# Editing a minibinder against a Streptomyces anti-sigma factor antagonist

The target was an anti-sigma factor antagonist from Streptomyces, or possibly one domain of it.

Target sequence: MGAMMRHPTYDIRERTVNDNTVIELSGELDLMASTELVACLDAVCEAVPSRLVLDLRRVTFLDCSGLALLCRIRNRLAGGRGQLLLVLDDTRHRRLLRLTGLSDTFDIVTDVATALTRTSPPGRSDTSADGGI

Starting binder sequence: MEEKFIFKSPEDLREFLQELAELYAKKGKPGRLIFWLDGKEYIMDIDPESIKKLEEALEKSKNPIIIIDLIPVP

Backbone model:
Amino acid sequence: MGAMMRHPTYDIRERTVNDNTVIELSGELDLMASTELVACLDAVCEAVPSRLVLDLRRVTFLDCSGLALLCRIRNRLAGGRGQLLLVLDDTRHRRLLRLTGLSDTFDIVTDVATALTRTSPPGRSDTSADGGI
Amino acid sequence: MEEKFIFKSPEDLREFLQELAELYAKKGKPGRLIFWLDGKEYIMDIDPESIKKLEEALEKSKNPIIIIDLIPVP
């Protein structure tokens, strides 16, 4: 009996760009995928130095379980532990976020380059934020 | 992991269920969800007929609180 590998219906890739952790999710974010990804994404959230970028552009299926996974990630980063950015360009998936009342709880951009370059505000130079105004 | 989706706008709930029904039809696999209405737990299939029955029940309730979660279907 050989090791019979099920073809996963999803994939995850992680990389670091400066202080940004970029997670690329692809395929079907259903109950199985979301359940299997919890431990990995919890660990990612613990290691985020400042910002997590979730690239969802290659996700082909997103249901309540996938949305709940996104909420879990936001909740683990809440309280100033880090910022969450979603890269999402699919109109149906953005509509799901709107209909569940989640559009305003996520910072959504349409490409990773925008997510990685959004940190150029006038009052924030290249230094990290401190308690000063 | 348990996140619940609470709907207070029947219109948003209807649109959400329609999107889910279309997604599961395209996937070609059945889906089911758990919902709580007036503190009671229900299980329904994600299909147009079941969704219509839920919508009719919601029209009879003045202040429904619907909490939705999904059940794994093999």

All structures, and all gains, losses and ties in affinity, were computed rather than measured.

## Mutant 1: F16G

The binder's F16, in its first helix, lay against the target's C64, L96 and T100. Replacing it with glycine lowered predicted affinity, and the starting design was kept. The mutant could not be placed reliably on the target. Glycine probably left a hydrophobic patch uncovered, and its flexibility may also have weakened the helix.

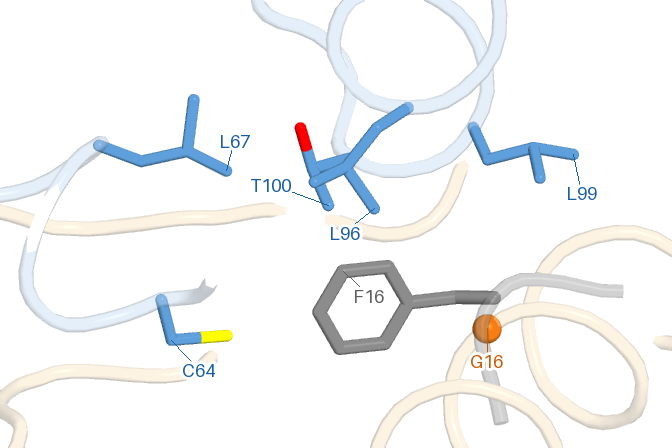
F16G near target C64, L96 and T100, with the old side chain in gray, the new residue in orange and target residues in blue. In every panel, a dashed line is a polar contact in that particular model; a bond that most other predictions lack is treated as absent in the text.

## Mutant 2: F16V

The same ring, resting on target C64, L96 and T100, was next exchanged for valine. Predicted affinity was again lower, so F16 stayed. No dependable binding geometry emerged, but valine, though hydrophobic, was probably too short to cover the same surface.

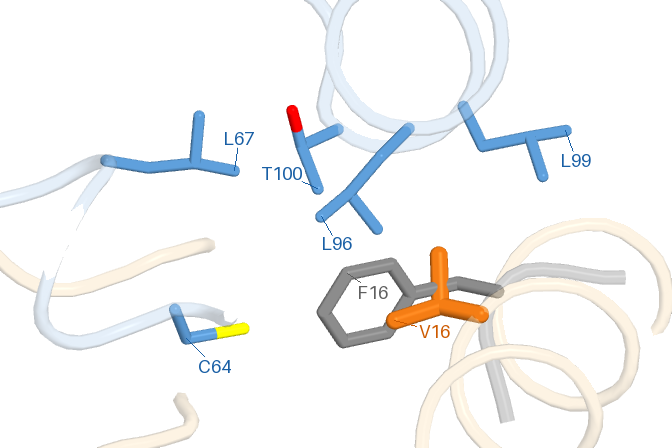
F16V with target C64, L67, L96, L99 and T100.

## Mutant 3: K26E

Farther along the binder's first helix, K26 had no consistent contact with the target. Changing it to glutamate gave higher predicted affinity, and this became the best design so far. E26 formed a salt bridge with target R92, which already paired with binder E19 and E22. Reversing the charge likely turned an unfavorable neighbor of that arginine into a partner.

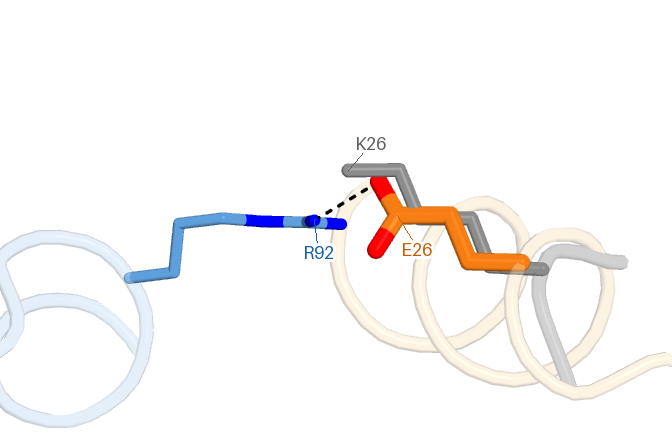
K26E beside target R92.

## Mutant 4: E19R

This edit put arginine in place of the binder's helical E19, which had formed salt bridges with target R92 and R95. Predicted affinity was much lower, and the edit was discarded. The modelled complex was too uncertain to show new contacts. Most likely, attraction to the target's arginines had given way to repulsion.

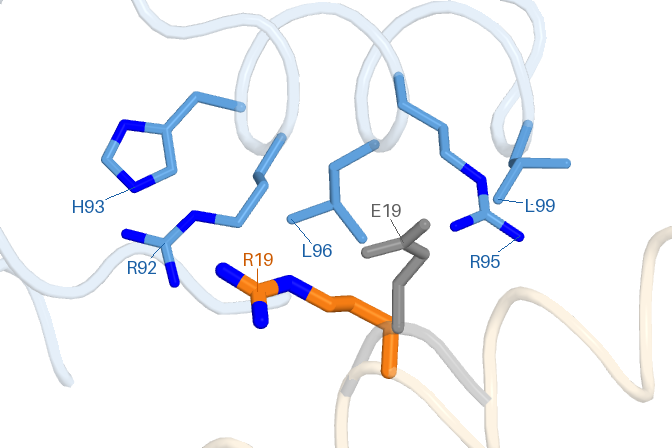
E19R among target R92, H93, R95, L96 and L99.

## Mutant 5: E26W

The binder's new E26, paired with target R92, was changed to tryptophan. The mutant had lower predicted affinity than the best design so far, which retained E26. Its position on the target was unresolved, but a bulky, neutral ring cannot form a salt bridge, which plausibly explained part of the loss.

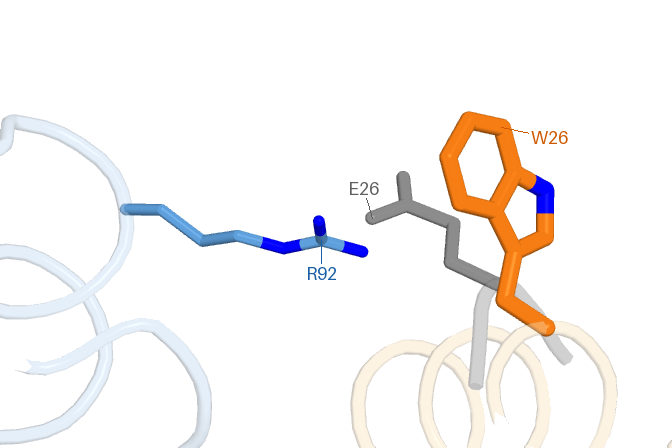
E26W beside target R92.

## Mutant 6: E3N

E3, in the binder's N-terminal loop, touched target A68 and C71. With asparagine there, predicted affinity was about the same, and the edit was not adopted. N3 kept the A68 contact but lost C71. Elsewhere, binder F5 reached target A68 while binder M1 left target L69. These shifts may have balanced, and E3 had no salt bridge to lose in this design.

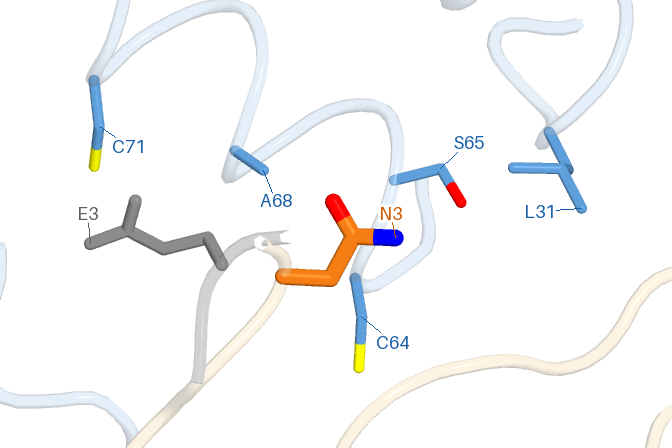
E3N with target residues including A68 and C71.

## Mutant 7: F7N

In the binder's first strand, F7 leaned on target T100. Substituting asparagine made predicted affinity much lower, so F7 remained. The prediction offered no trustworthy arrangement of the two chains. The ring's modest target contact hardly explained so large a loss, and it may also have supported the binder's own hydrophobic core.

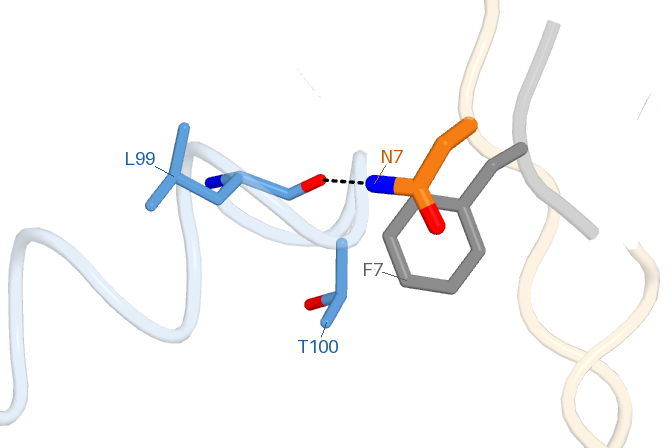
F7N near target L99 and T100.

## Mutant 8: L70M

L70, in the binder's fourth strand, sat against target D63 and C64 and was changed to methionine. Predicted affinity came out higher, and L70M was carried forward with K26E. M70 touched target C64 and S65, and binder F5 gained contact with target A68. A longer, unbranched side chain may have followed this surface more easily while staying hydrophobic.

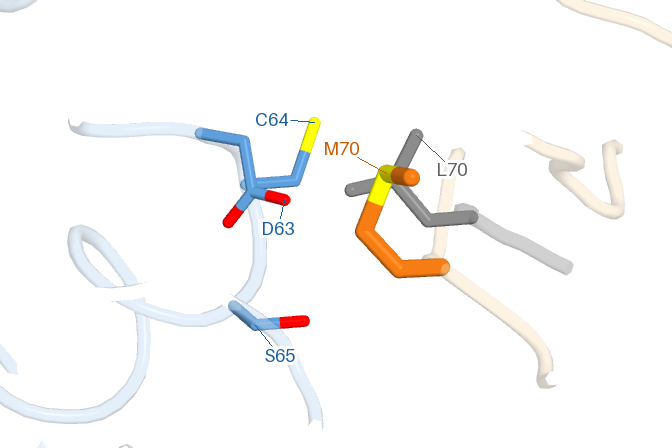
L70M with target D63, C64 and S65.

## Mutant 9: D12N

The binder's D12, in the first helix, touched target L99. Its neutral counterpart, asparagine, gave higher predicted affinity and joined the best design so far. N12 still touched L99, while binder M1 lost contact with target S34, so the contacts did not explain the gain. One possibility is that a neutral amide cost less than a charge to shield from water beside a leucine.

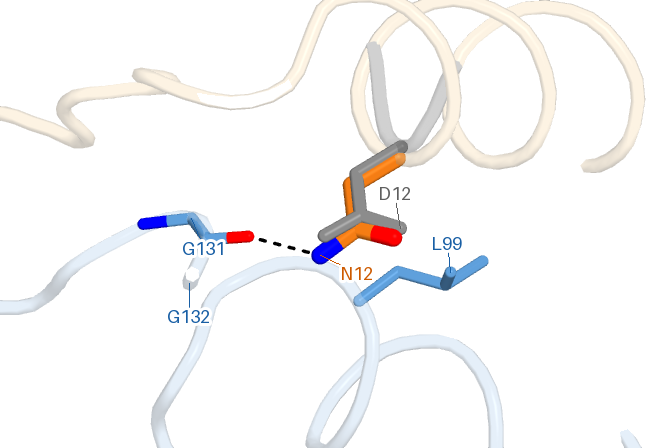
D12N near target L99, G131 and G132.

## Mutant 10: F16V

Valine was tried again at binder position 16, now alongside K26E, L70M and D12N. Here F16 spanned target C64, L67, L96, L99 and T100. The result was lower predicted affinity, and the edit was dropped. V16 reached only L99 and T100, and binder N12 lost its contact with target L99. This supported the idea that valine was too small for the patch.

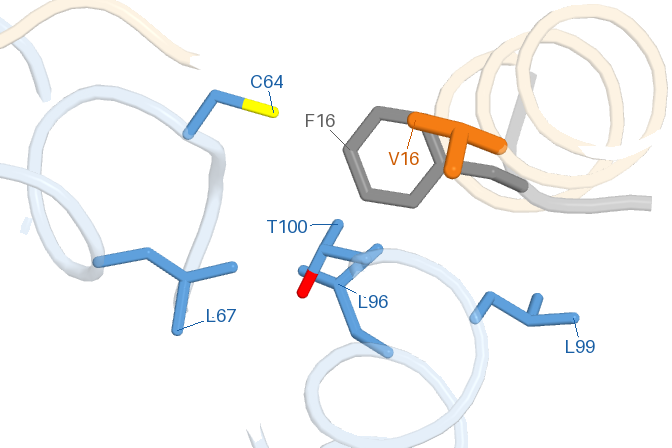
F16V among target C64, L67, L96, L99 and T100.

## Mutant 11: P72F

P72, in the loop near the binder's C terminus, rested on target L31. Phenylalanine in its place lowered predicted affinity, so the proline was retained. Despite its size, F72 only grazed L31. The compact, rigid proline may have held this end of the chain in a better position for contact.

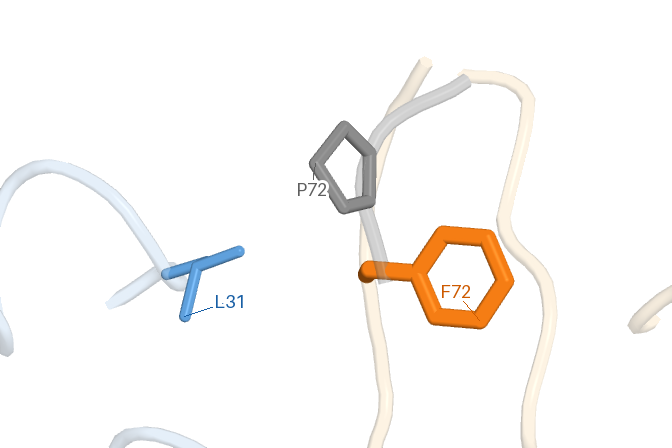
P72F beside target L31.

## Mutant 12: F16Y

Tyrosine added a hydroxyl to the binder's F16 ring, which covered target C64, L67, L96, L99 and T100. Predicted affinity was lower, and phenylalanine stayed. Y16 hydrogen-bonded to the backbone of C64 and still met L96, L99 and T100, but no longer nestled against C64 or L67. Binder E19 also gained contact with target R95. The hydrogen bond apparently did not repay the cost of fitting a polar group into a largely hydrophobic site.

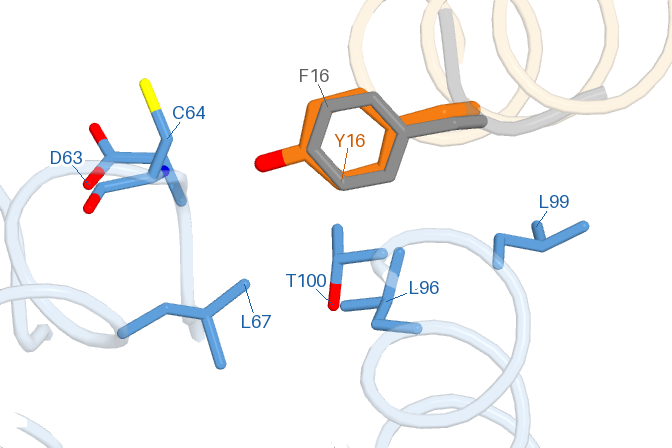
F16Y with target D63, C64, L67, L96, L99 and T100.

## Mutant 13: F5I

F5, in the binder's first strand, contacted target C64, L67, A68, T100 and L102. Exchanging it for isoleucine led to higher predicted affinity, and the edit was kept. I5 preserved all these contacts except L102. Binder M1 now met target A68 and L69, and binder E3 lay against target R72. Isoleucine suits strands, and its smaller size may have let the binder's N terminus settle closer to the target.

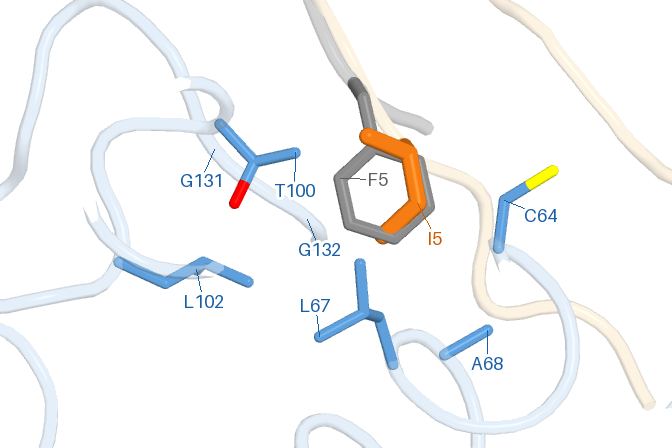
F5I with target residues including C64, L67, A68, T100 and L102.

## Mutant 14: E3N

Asparagine was retried at binder position 3, where E3 now touched target A68, C71 and R72 and formed a salt bridge with R72. This time predicted affinity was lower, and E3 was retained. N3 touched only A68, and binder M1 came away from target A68, L69 and R72. The previously neutral edit had probably become costly because there was now a salt bridge to lose.

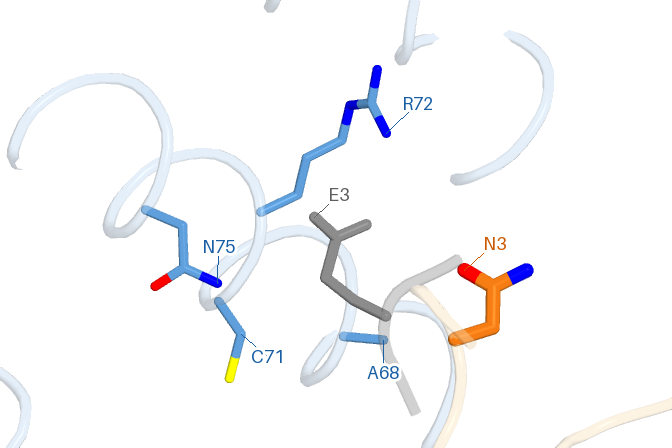
E3N near target A68, C71, R72 and N75.

## Mutant 15: E3D

Aspartate kept the charge but shortened the binder's E3, which lay along target A68, C71 and R72. Lower predicted affinity followed, and the edit was set aside. D3 kept the salt bridge to R72, and both D3 and the backbone of binder E2 hydrogen-bonded to target N75. However, D3 missed A68 and C71, and binder M1 lost target A68, L69 and R72. Glutamate's length therefore seemed to matter as well as its charge.

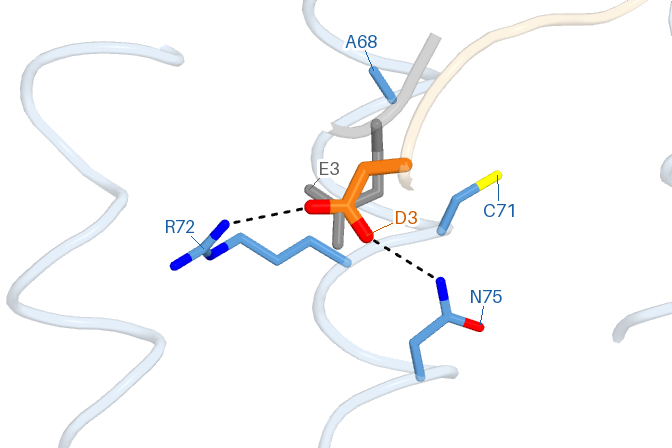
E3D near target A68, C71, R72 and N75.

## Mutant 16: L23E

L23, in the binder's first helix, rested against target F61 and R92. Glutamate left predicted affinity essentially unchanged and was not carried forward. E23 kept those contacts, touched target L62, and hydrogen-bonded to the L62 backbone and target H93. Binder K27 also met target T60 and hydrogen-bonded to it. The cost of partly burying a charge may have cancelled the benefit of these bonds.

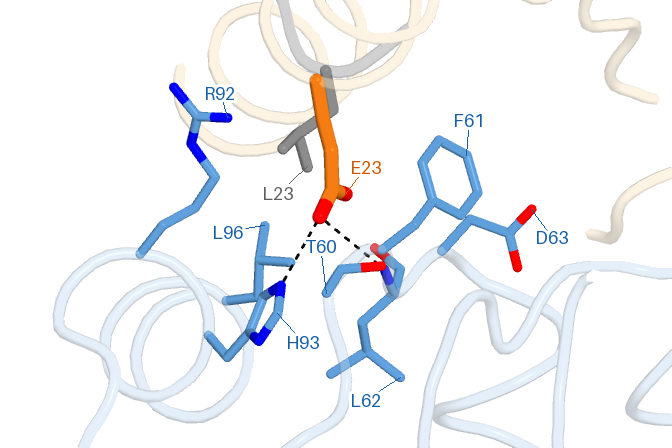
L23E with target residues including T60, F61, L62, R92 and H93.

## Mutant 17: L33Y

In the binder's second strand, L33 only brushed target C64. The tyrosine mutant had lower predicted affinity, so leucine remained. Y33 made fuller contact with C64, but binder M1 lost target L69 and R72, and binder E3 lost its salt bridge to R72. The larger ring may have shifted the binder enough to loosen its N terminus from the target.

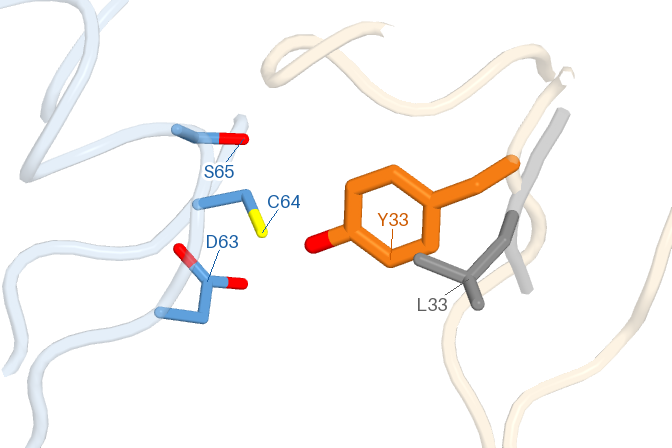
L33Y beside target D63, C64 and S65.

## Mutant 18: E22L

The binder's helical E22, which formed a salt bridge with target R92, was replaced by leucine. Predicted affinity stayed about level, and the edit was not adopted. L22 made only faint contact with R92, while binder I6 gained contact with target I133. The lost bridge was perhaps dispensable because binder E19 and E26 could still pair with R92.

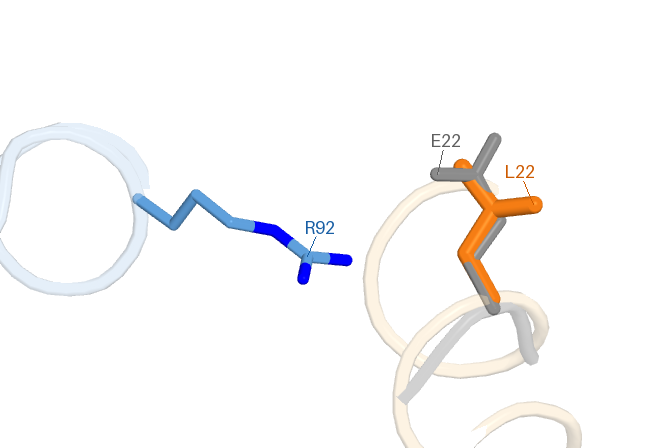
E22L beside target R92.

## The final design

The best design overall combined F5I, D12N, K26E and L70M, and its predicted affinity was much higher than that of the starting design.

Final binder sequence: MEEKIIFKSPENLREFLQELAELYAEKGKPGRLIFWLDGKEYIMDIDPESIKKLEEALEKSKNPIIIIDMIPVP

Its interface was modelled with confidence. The binder's first helix ran past target F61 and the helical stretch from R92 to T100. Its N terminus and strands covered the target helix that includes C64, A68 and R72.

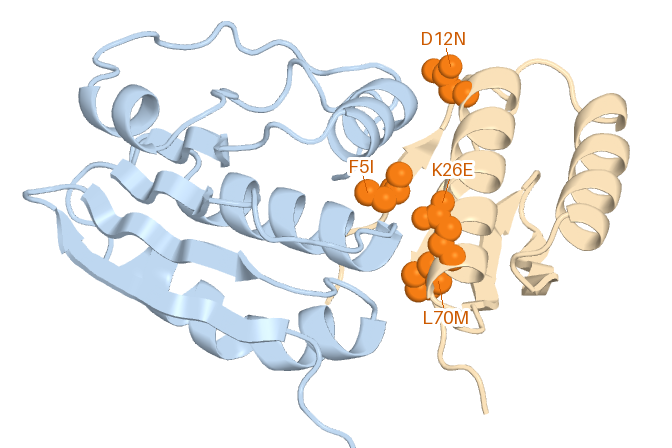
The final complex, with the target in pale blue, the binder in pale orange and the side chains changed by F5I, D12N, K26E and L70M as orange spheres.

## What this target wants from a binder

The predictions favored well-fitted hydrophobic side chains over target C64, L67, L96, L99 and T100. Phenylalanine did best among the residues tried at binder positions 7 and 16, with isoleucine at 5 and methionine at 70. At the edges, they preferred neutral N12 beside target L99 and compact P72 beside target L31.

Around this patch, they favored glutamates facing the target's arginines: binder E19 for R92 and R95, E26 for R92 and, once I5 was present, E3 for R72. Binder positions 22 and 23 were more tolerant, each accepting either leucine or glutamate.

The predictions argued most strongly against arginine at binder position 19 and a small polar residue at 7. They also disfavored shrinking F16 or giving it a hydroxyl, shortening E3 once it paired with target R72, and adding large aromatic rings at 26, 33 or 72. New hydrogen bonds alone did not ensure higher predicted affinity, particularly when existing close contacts were lost.